# Shaping a minibinder against translationally-controlled tumor protein

The target is translationally-controlled tumor protein, a conserved eukaryotic protein, here from an amniote. The site is a surface built mainly from beta strands, with helices and loops alongside.

Target sequence: MIIYRDLISHDEMFSDIYKIREIAGGLCLEVEGKMVSRTEGNIDDSLIGGNASAEGPEGEGTESTVITGVDIVMNHHLQETSFTKEAYKKYIKDYMKSIKGKLEEQRPERVKPFMTGAAEQIKHILANFKNYQFYIGENMNPDGMVALLDYREDGVTPFMIFFKDGLEMEKC

Starting minibinder, 63 residues: NREREIMKELIEILEKALEEYKKSEDAQLALYIVYVALSKAARKMDDDEALERLAEIKKRYFN

Structure prediction before any mutation:
Amino acid sequence: MIIYRDLISHDEMFSDIYKIREIAGGLCLEVEGKMVSRTEGNIDDSLIGGNASAEGPEGEGTESTVITGVDIVMNHHLQETSFTKEAYKKYIKDYMKSIKGKLEEQRPERVKPFMTGAAEQIKHILANFKNYQFYIGENMNPDGMVALLDYREDGVTPFMIFFKDGLEMEKC
Amino acid sequence: NREREIMKELIEILEKALEEYKKSEDAQLALYIVYVALSKAARKMDDDEALERLAEIKKRYFN
């Protein structure tokens, strides 16, 4: 299994269990998810390990809840955040500088392709800004990557967009 | 105006349906699809009141 972590925050963003494709000339990874709904109970570990009665207290409605959302977001505890266009422009300028600095140290051949490709991708993001929801890693590091969520034309198939150069892969 | 009143009514119906069928995985999933559509519409309309209500619904019913 490969875990894709935010290069800056080290938060787990997604894994290789999803359909992943390169977009924007290899600058970004598009990760396709599913809308999912799961019933999760507040079940004591002793109940799971033993033959416990299902006759709990009358608050039984709180012992079982349906959790619904995008599987990528739920599985990796991604947190929704919001941006105005102006706030995103400020954020992404600083983020590009941070990734550029890391590339200069670790993969200098990627610096020019990243900076050129990112400028073009940011134009696309701003032109379609109202289509996106914005997600950050579990620990909400403000310097880390902001992933984008959008849906296919069917209105039901979610996909998320990540900067490839802002990710580190961890083989587990 | 008229579009914002319709949006408000649809969000109220969504919330009532979410509560009525809160233990049904199939219903919650279908209603999540409606939530996504209303969220996109509210953003395109710059309907701040609708966006605030939809954020509350997200915290209460979705992850």

All structures and outcomes here are computed rather than measured, so real binding may differ.

At the start, the binder's second helix supplies most of the interface, lying against target residues that include Met35, Ser37, Thr68 and Tyr151. The binder's tail runs beside target Ile67 and Thr68. Each step changes the parent sequence, meaning the best design so far, and is compared with it.

## 1. L29S and F62T

What do L29S and F62T do to the binder's affinity for the target?

Result: They sharply lower predicted affinity. In the parent sequence, Leu29 in the second helix rests on target Met35, Val36 and Ser37, while Phe62 in the tail covers target Thr68. The variant cannot be placed reliably on the target. Small polar side chains probably bury too little surface, though the two effects cannot be separated. Neither change is kept.

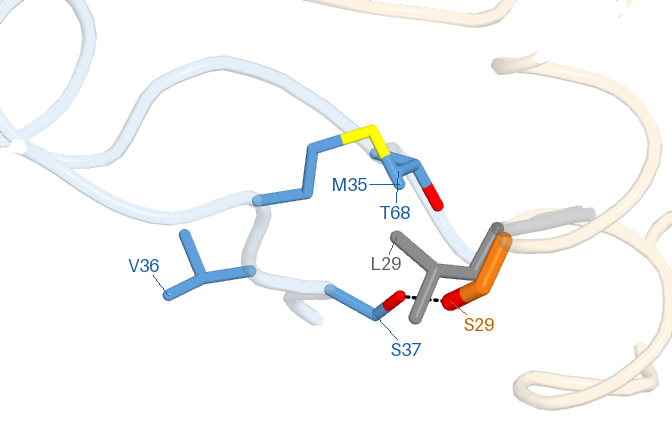
L29S, with the old side chain in gray, the new one in orange, and target Met35, Val36, Ser37 and Thr68 in blue. These views use one predicted model apiece and draw its polar contacts as dashes; the text follows the consensus of the predictions, so the two can differ.

## 2. L29V

Is L29V bad news for binding?

Result: Yes, predicted binding suffers badly. Valine still touches target Val36 and Ser37 but misses target Met35, and the binder's own Val36 also loses touch with that methionine. Valine is shorter than leucine and less suited to a helix, which suggests that being hydrophobic is not enough here. Leu29 stays.

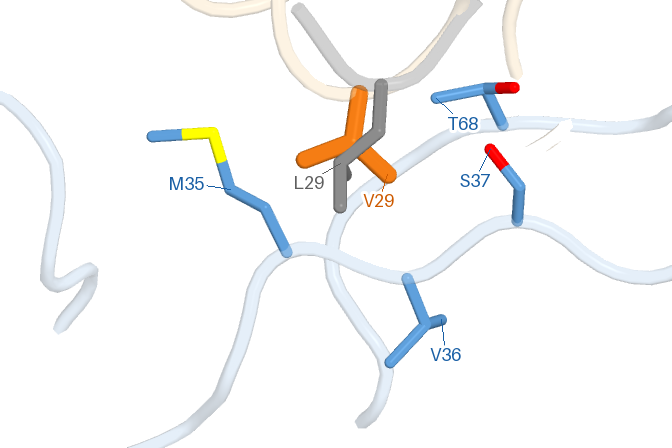
L29V beside target Met35, Val36, Ser37 and Thr68.

## 3. Q28I

What is the binding outcome of Q28I?

Result: A predicted reduction. Gln28, in the binder's second helix, leans on target Val66. Isoleucine keeps that contact and adds target Thr68, while binder Lys58 stops packing against target Glu80. These contacts do not clearly explain the decline, although a side chain that branches beside the backbone may fit awkwardly. The change is dropped.

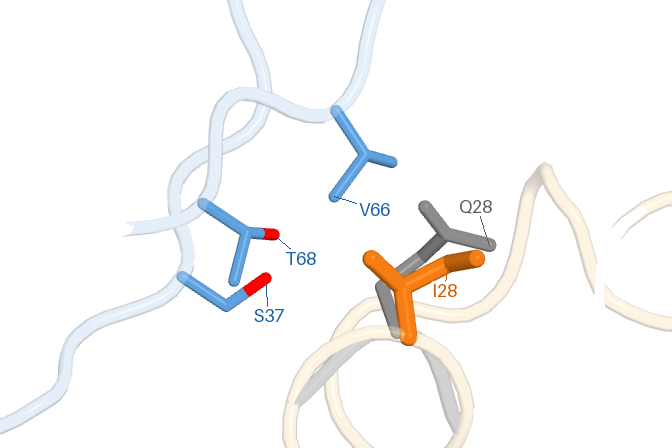
Q28I near target Ser37, Val66 and Thr68.

## 4. I33H and V36F

Is binding to the target worse or better with I33H and V36F?

Result: Much worse, as modelled. In the second helix, binder Ile33 meets target Met35 and Val156, and binder Val36 meets target Met35 and Tyr151. No dependable bound arrangement emerges for the variant. Histidine may be too polar for this hydrophobic patch, phenylalanine too bulky, or both. The parent sequence stands.

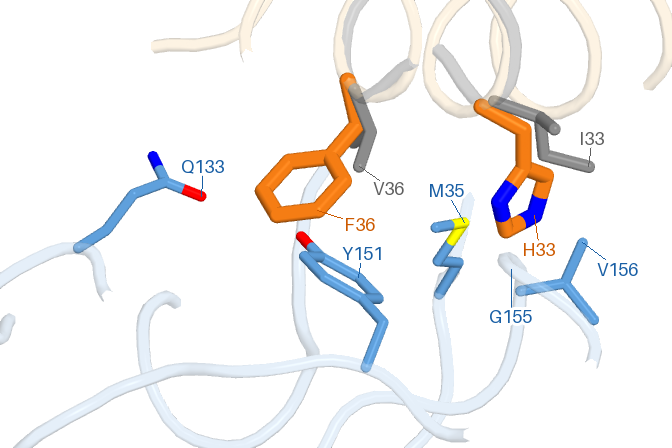
I33H and V36F laid onto the earlier design's pose, with target Met35, Tyr151 and Val156.

## 5. D46Q and F62M

What is the effect of D46Q and F62M on binding?

Result: Negative, in the prediction. Asp46, in a binder loop, forms a salt bridge with target Lys130, whereas neutral glutamine merely rests against it. Methionine in the tail only grazes target Thr68, where phenylalanine lies closely. Losing either the charge pair or the ring's broad surface could be responsible. Both changes are discarded.

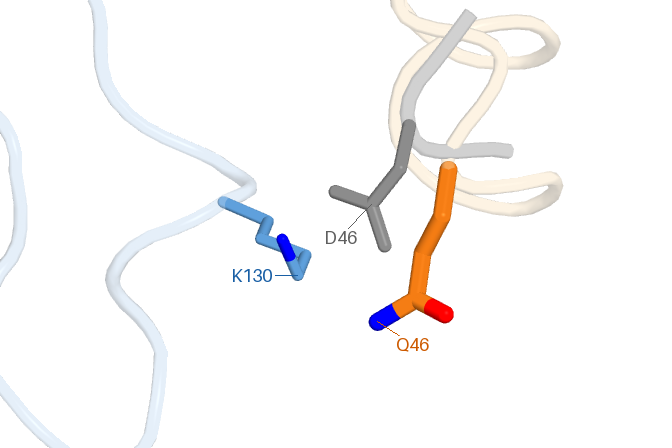
D46Q next to target Lys130.

## 6. Y32S and F62V

What do Y32S and F62V do to affinity?

Result: They lower computed affinity greatly. Tyr32, in the binder's second helix, spans target Met35, Thr68, Gly69 and Val70. Serine reaches only Thr68, which the new valine in the tail scarcely meets. Binder Ile33 and Val36 also lose target Met35, so shrinking these side chains appears to loosen the surrounding packing. Neither change is carried forward.

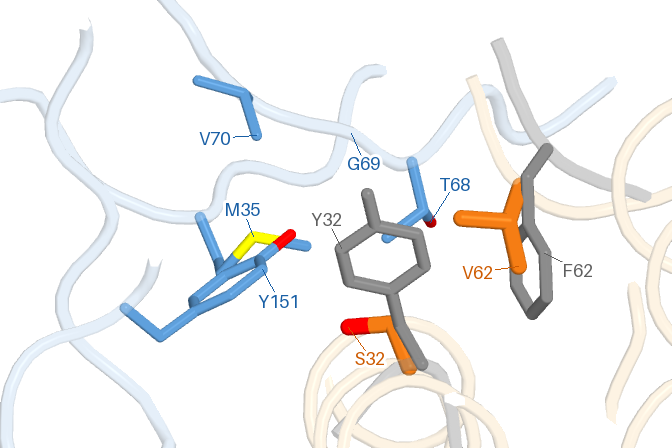
Y32S and F62V with target Met35, Thr68, Gly69 and Val70.

## 7. E25Q and L29Y

Are E25Q and L29Y bad news for binding?

Result: Yes, binding is expected to suffer severely. Glu25, early in the binder's second helix, hydrogen bonds to target Ser37 through its backbone, and also to the side chain and backbone of target Thr39. Glutamine removes its charge, while tyrosine puts a large ring where binder Leu29 meets target Met35. The variant's position is too uncertain to show which matters more. The parent sequence is unchanged.

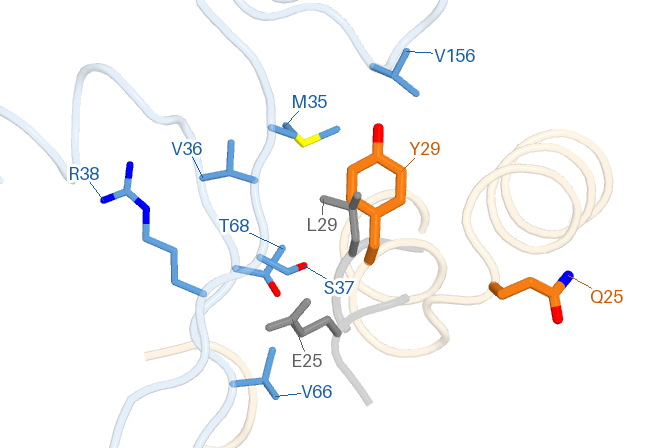
E25Q and L29Y near target Met35, Ser37, Arg38 and Val66.

## 8. V36M and K40F

What is the binding outcome of V36M and K40F?

Result: A large predicted reduction. Binder Val36 fits against target Met35 and Tyr151, and binder Lys40, one helical turn along, forms a salt bridge with target Asp150. The variant has no convincing docked structure. Methionine may crowd a space suited to valine, and phenylalanine may sit poorly beside a charged residue. Both changes are dropped.

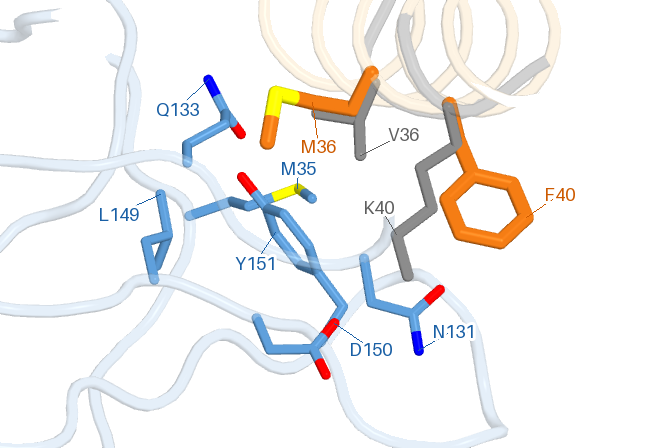
V36M and K40F laid onto the earlier design's pose, with target Met35, Asp150 and Tyr151.

## 9. A37R and K44Q

Is binding worse or better with A37R and K44Q?

Result: Better, as predicted. Both lie in the binder's second helix. Ala37 has no steady partner, and arginine there just brushes target Gly155. Gln44, like the lysine before it, lightly touches target Lys130 and Asn131. Meanwhile, binder Lys40 trades its salt bridge with target Asp150 for packing against target Asn131.

Removing a positive charge near target Lys130 may ease repulsion, but these faint contacts do not establish a cause or single out either change. Both enter the parent sequence.

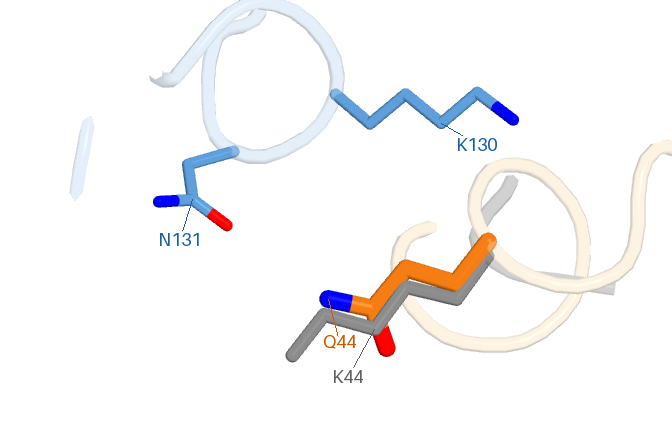
K44Q beside target Lys130 and Asn131.

## 10. K23Q and F62E

What is the effect of K23Q and F62E on binding?

Result: Strongly negative, as computed. Lys23, in a binder loop, forms a salt bridge with target Glu63; glutamine instead hydrogen bonds to target Ser64. Glutamate in the tail only skims target Ile67, Thr68 and Gly69, and binder Asn63 loses its backbone hydrogen bond with Thr68.

Elsewhere, binder Glu25 leaves target Arg38, and binder Leu29 swaps packing against target Ser37 for a backbone hydrogen bond. A charge replacing the ring may unsettle the tail, though that change is not isolated. Neither is kept.

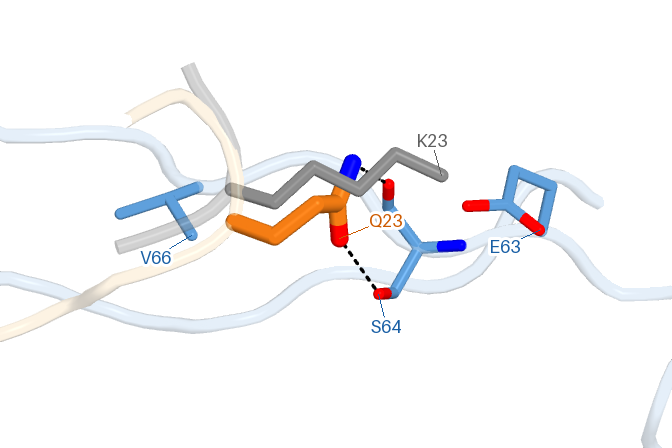
K23Q with target Glu63, Ser64 and Val66.

## 11. I33F

What does I33F do to affinity?

Result: It lowers predicted affinity steeply. Binder Ile33 nestles against target Met35 and Val156, and with phenylalanine the binder finds no reliable placement. Both side chains are hydrophobic, so the ring's size and shape are the likely problem. Ile33 stays.

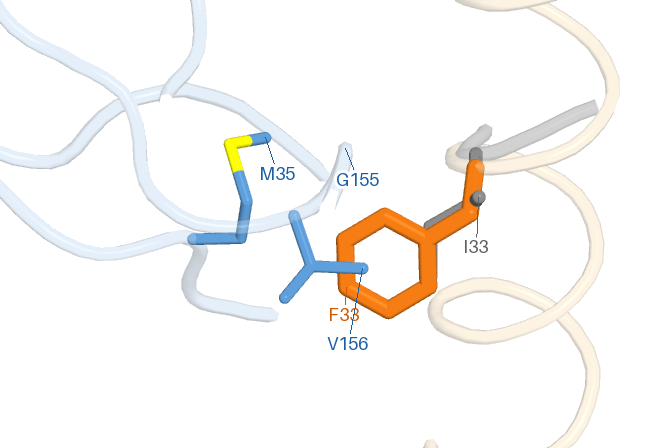
I33F beside target Met35, Gly155 and Val156.

## 12. K23G and Y32F

Are K23G and Y32F bad news for binding?

Result: No, good news: predicted binding rises. Glycine gives up the salt bridge with target Glu63 and only grazes target Val66. Phenylalanine keeps tyrosine's contacts with target Met35, Thr68 and Gly69. It also recovers target Val70, which the starting design touches but the parent sequence does not.

Without its hydroxyl, the ring may settle better on this largely nonpolar surface, or glycine may let the loop relax. Both changes are carried forward.

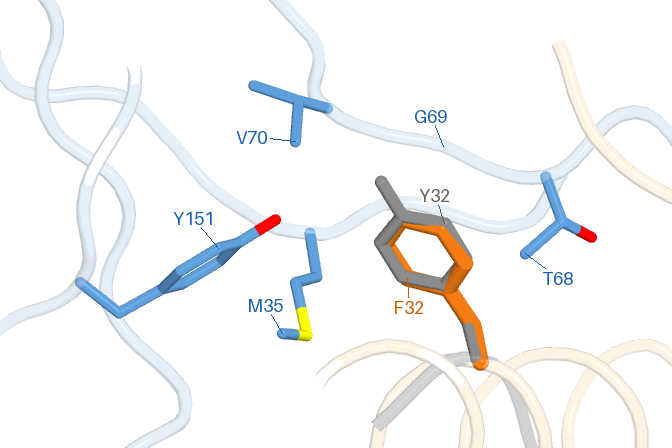
Y32F with target Met35, Thr68, Gly69 and Val70.

## 13. F32W and F62Y

What is the binding outcome of F32W and F62Y?

Result: A large reduction is expected. Binder Phe32 and Phe62 both lie against target Thr68, with Phe32 also covering target Met35, Gly69 and Val70. The variant's contacts cannot be assigned with confidence. Both replacements are aromatic, so tryptophan's bulk or tyrosine's hydroxyl may spoil the fit. The phenylalanines stay.

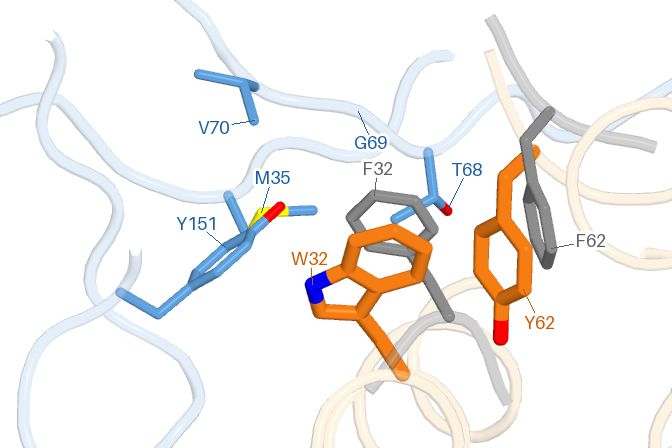
F32W and F62Y near target Met35, Thr68, Gly69 and Val70.

## 14. L29Y and N63G

Is binding worse or better with L29Y and N63G?

Result: Worse, in the prediction. Tyrosine keeps target Met35 but loses target Val36 and Ser37. Glycine at the binder's end preserves the backbone hydrogen bond with target Thr68, yet has no side chain to rest on target Ile67. Binder Glu25 also loses target Arg38, and binder Val36 loses target Met35. Thinner packing in either region could account for the decline. Neither change is kept.

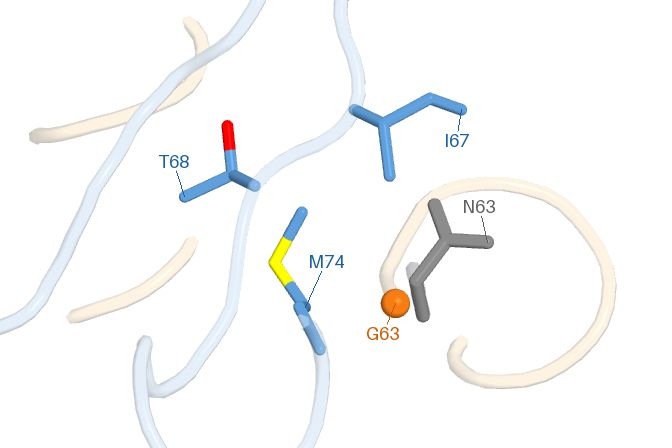
N63G beside target Ile67, Thr68 and Met74.

## 15. Q28M

What is the effect of Q28M on binding?

Result: Positive, as modelled. Methionine keeps glutamine's contact with target Val66 and extends to target Thr68. Isoleucine reaches the same residues in step 3, on an earlier parent sequence, yet fares worse, so the added contact alone is no explanation. A flexible, unbranched side chain probably covers this surface with less strain on the helix. Met28 joins the parent sequence.

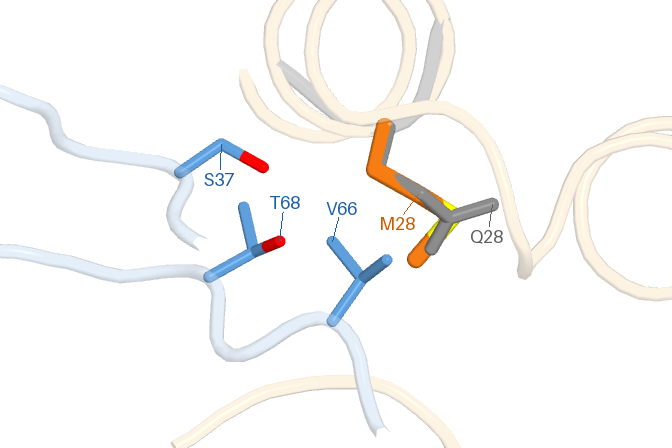
Q28M near target Ser37, Val66 and Thr68.

## 16. E25N and F32H

What do E25N and F32H do to affinity?

Result: They lower expected affinity greatly. Asparagine, shorter than glutamate, still bonds to target Ser37 but loses target Arg38 and the hydrogen bonds to target Thr39. Histidine, more polar than phenylalanine, loses target Val70.

Binder Val36 also parts from target Met35, and binder Gln44 loses a hydrogen bond to the backbone of target Lys130. The salt bridge between binder Lys40 and target Asp150 returns, apparently without compensating. Both changes are discarded.

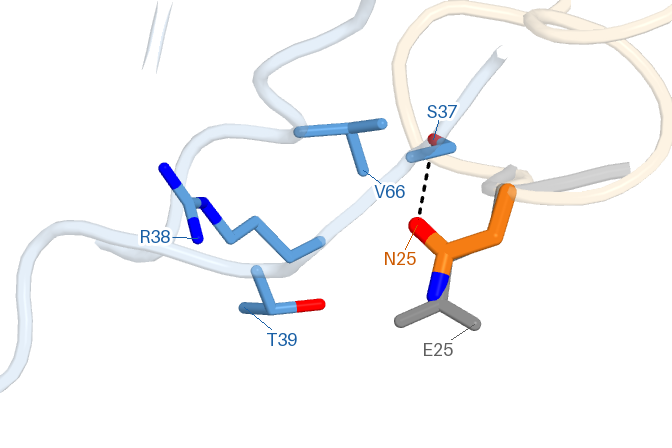
E25N with target Ser37, Arg38, Thr39 and Val66.

## 17. E25Y and D46W

Are E25Y and D46W bad news for binding?

Result: Yes, predicted binding suffers heavily. Tyrosine hydrogen bonds to target Thr39 and leans on target Val66, but gives up glutamate's hold on target Ser37, Arg38 and the Thr39 backbone. Tryptophan lies against target Lys130 without aspartate's salt bridge. Aromatic bulk seems a poor substitute at one or both acidic positions. The parent sequence stands.

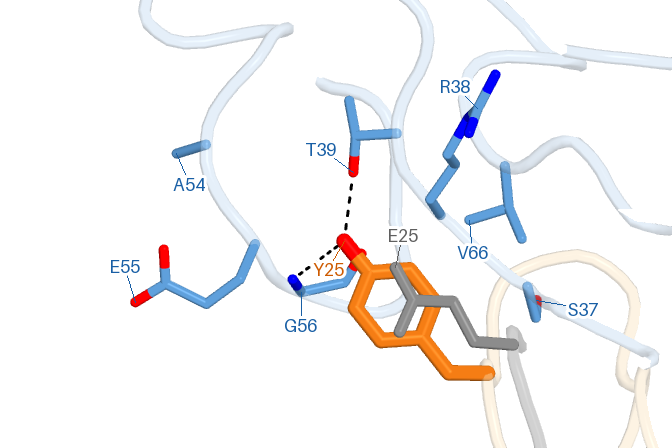
E25Y near target Ser37, Arg38, Thr39 and Val66.

## The resulting design

The best design comes from step 15 and carries K23G, Q28M, Y32F, A37R and K44Q. It is predicted to bind far better than the start, and its interface is modelled with confidence.

Final sequence: NREREIMKELIEILEKALEEYKGSEDAMLALFIVYVRLSKAARQMDDDEALERLAEIKKRYFN

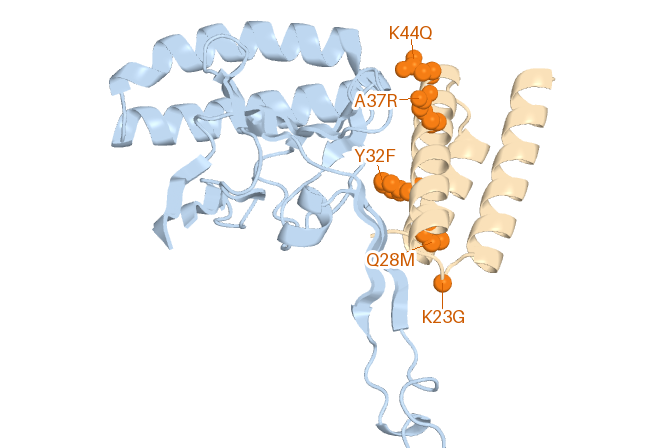
The final complex, with the target in pale blue, the binder in pale orange and side chains that differ from the start as orange spheres.

## What this target wants from a binder

The predictions favor a closely fitted hydrophobic helix face around target Met35. On the binder, that means leucine at 29, phenylalanine at 32, isoleucine at 33 and valine at 36, with flexible methionine at 28 reaching target Val66 and Thr68. Single changes support the choices at 28, 29 and 33; the other preferences rest on paired changes and are less certain.

Around this core, the favored binder has Glu25 bonding to target Ser37 and Thr39, neutral Gln44 bonding to target Lys130 and Asn131, and Asp46 pairing with target Lys130. Its tail holds target Thr68 through the Phe62 ring and the Asn63 backbone. The starting salt bridges from binder positions 23 and 40 appear dispensable.

In the binder, the predictions argue against isoleucine at 28, shorter or aromatic side chains at 29, rings at 33, extra bulk at 36, and small, polar or oversized residues at 32. Every variant that replaces Glu25, Asp46 or Phe62 also fares worse. On this surface, reach and shape appear to matter as much as chemical class.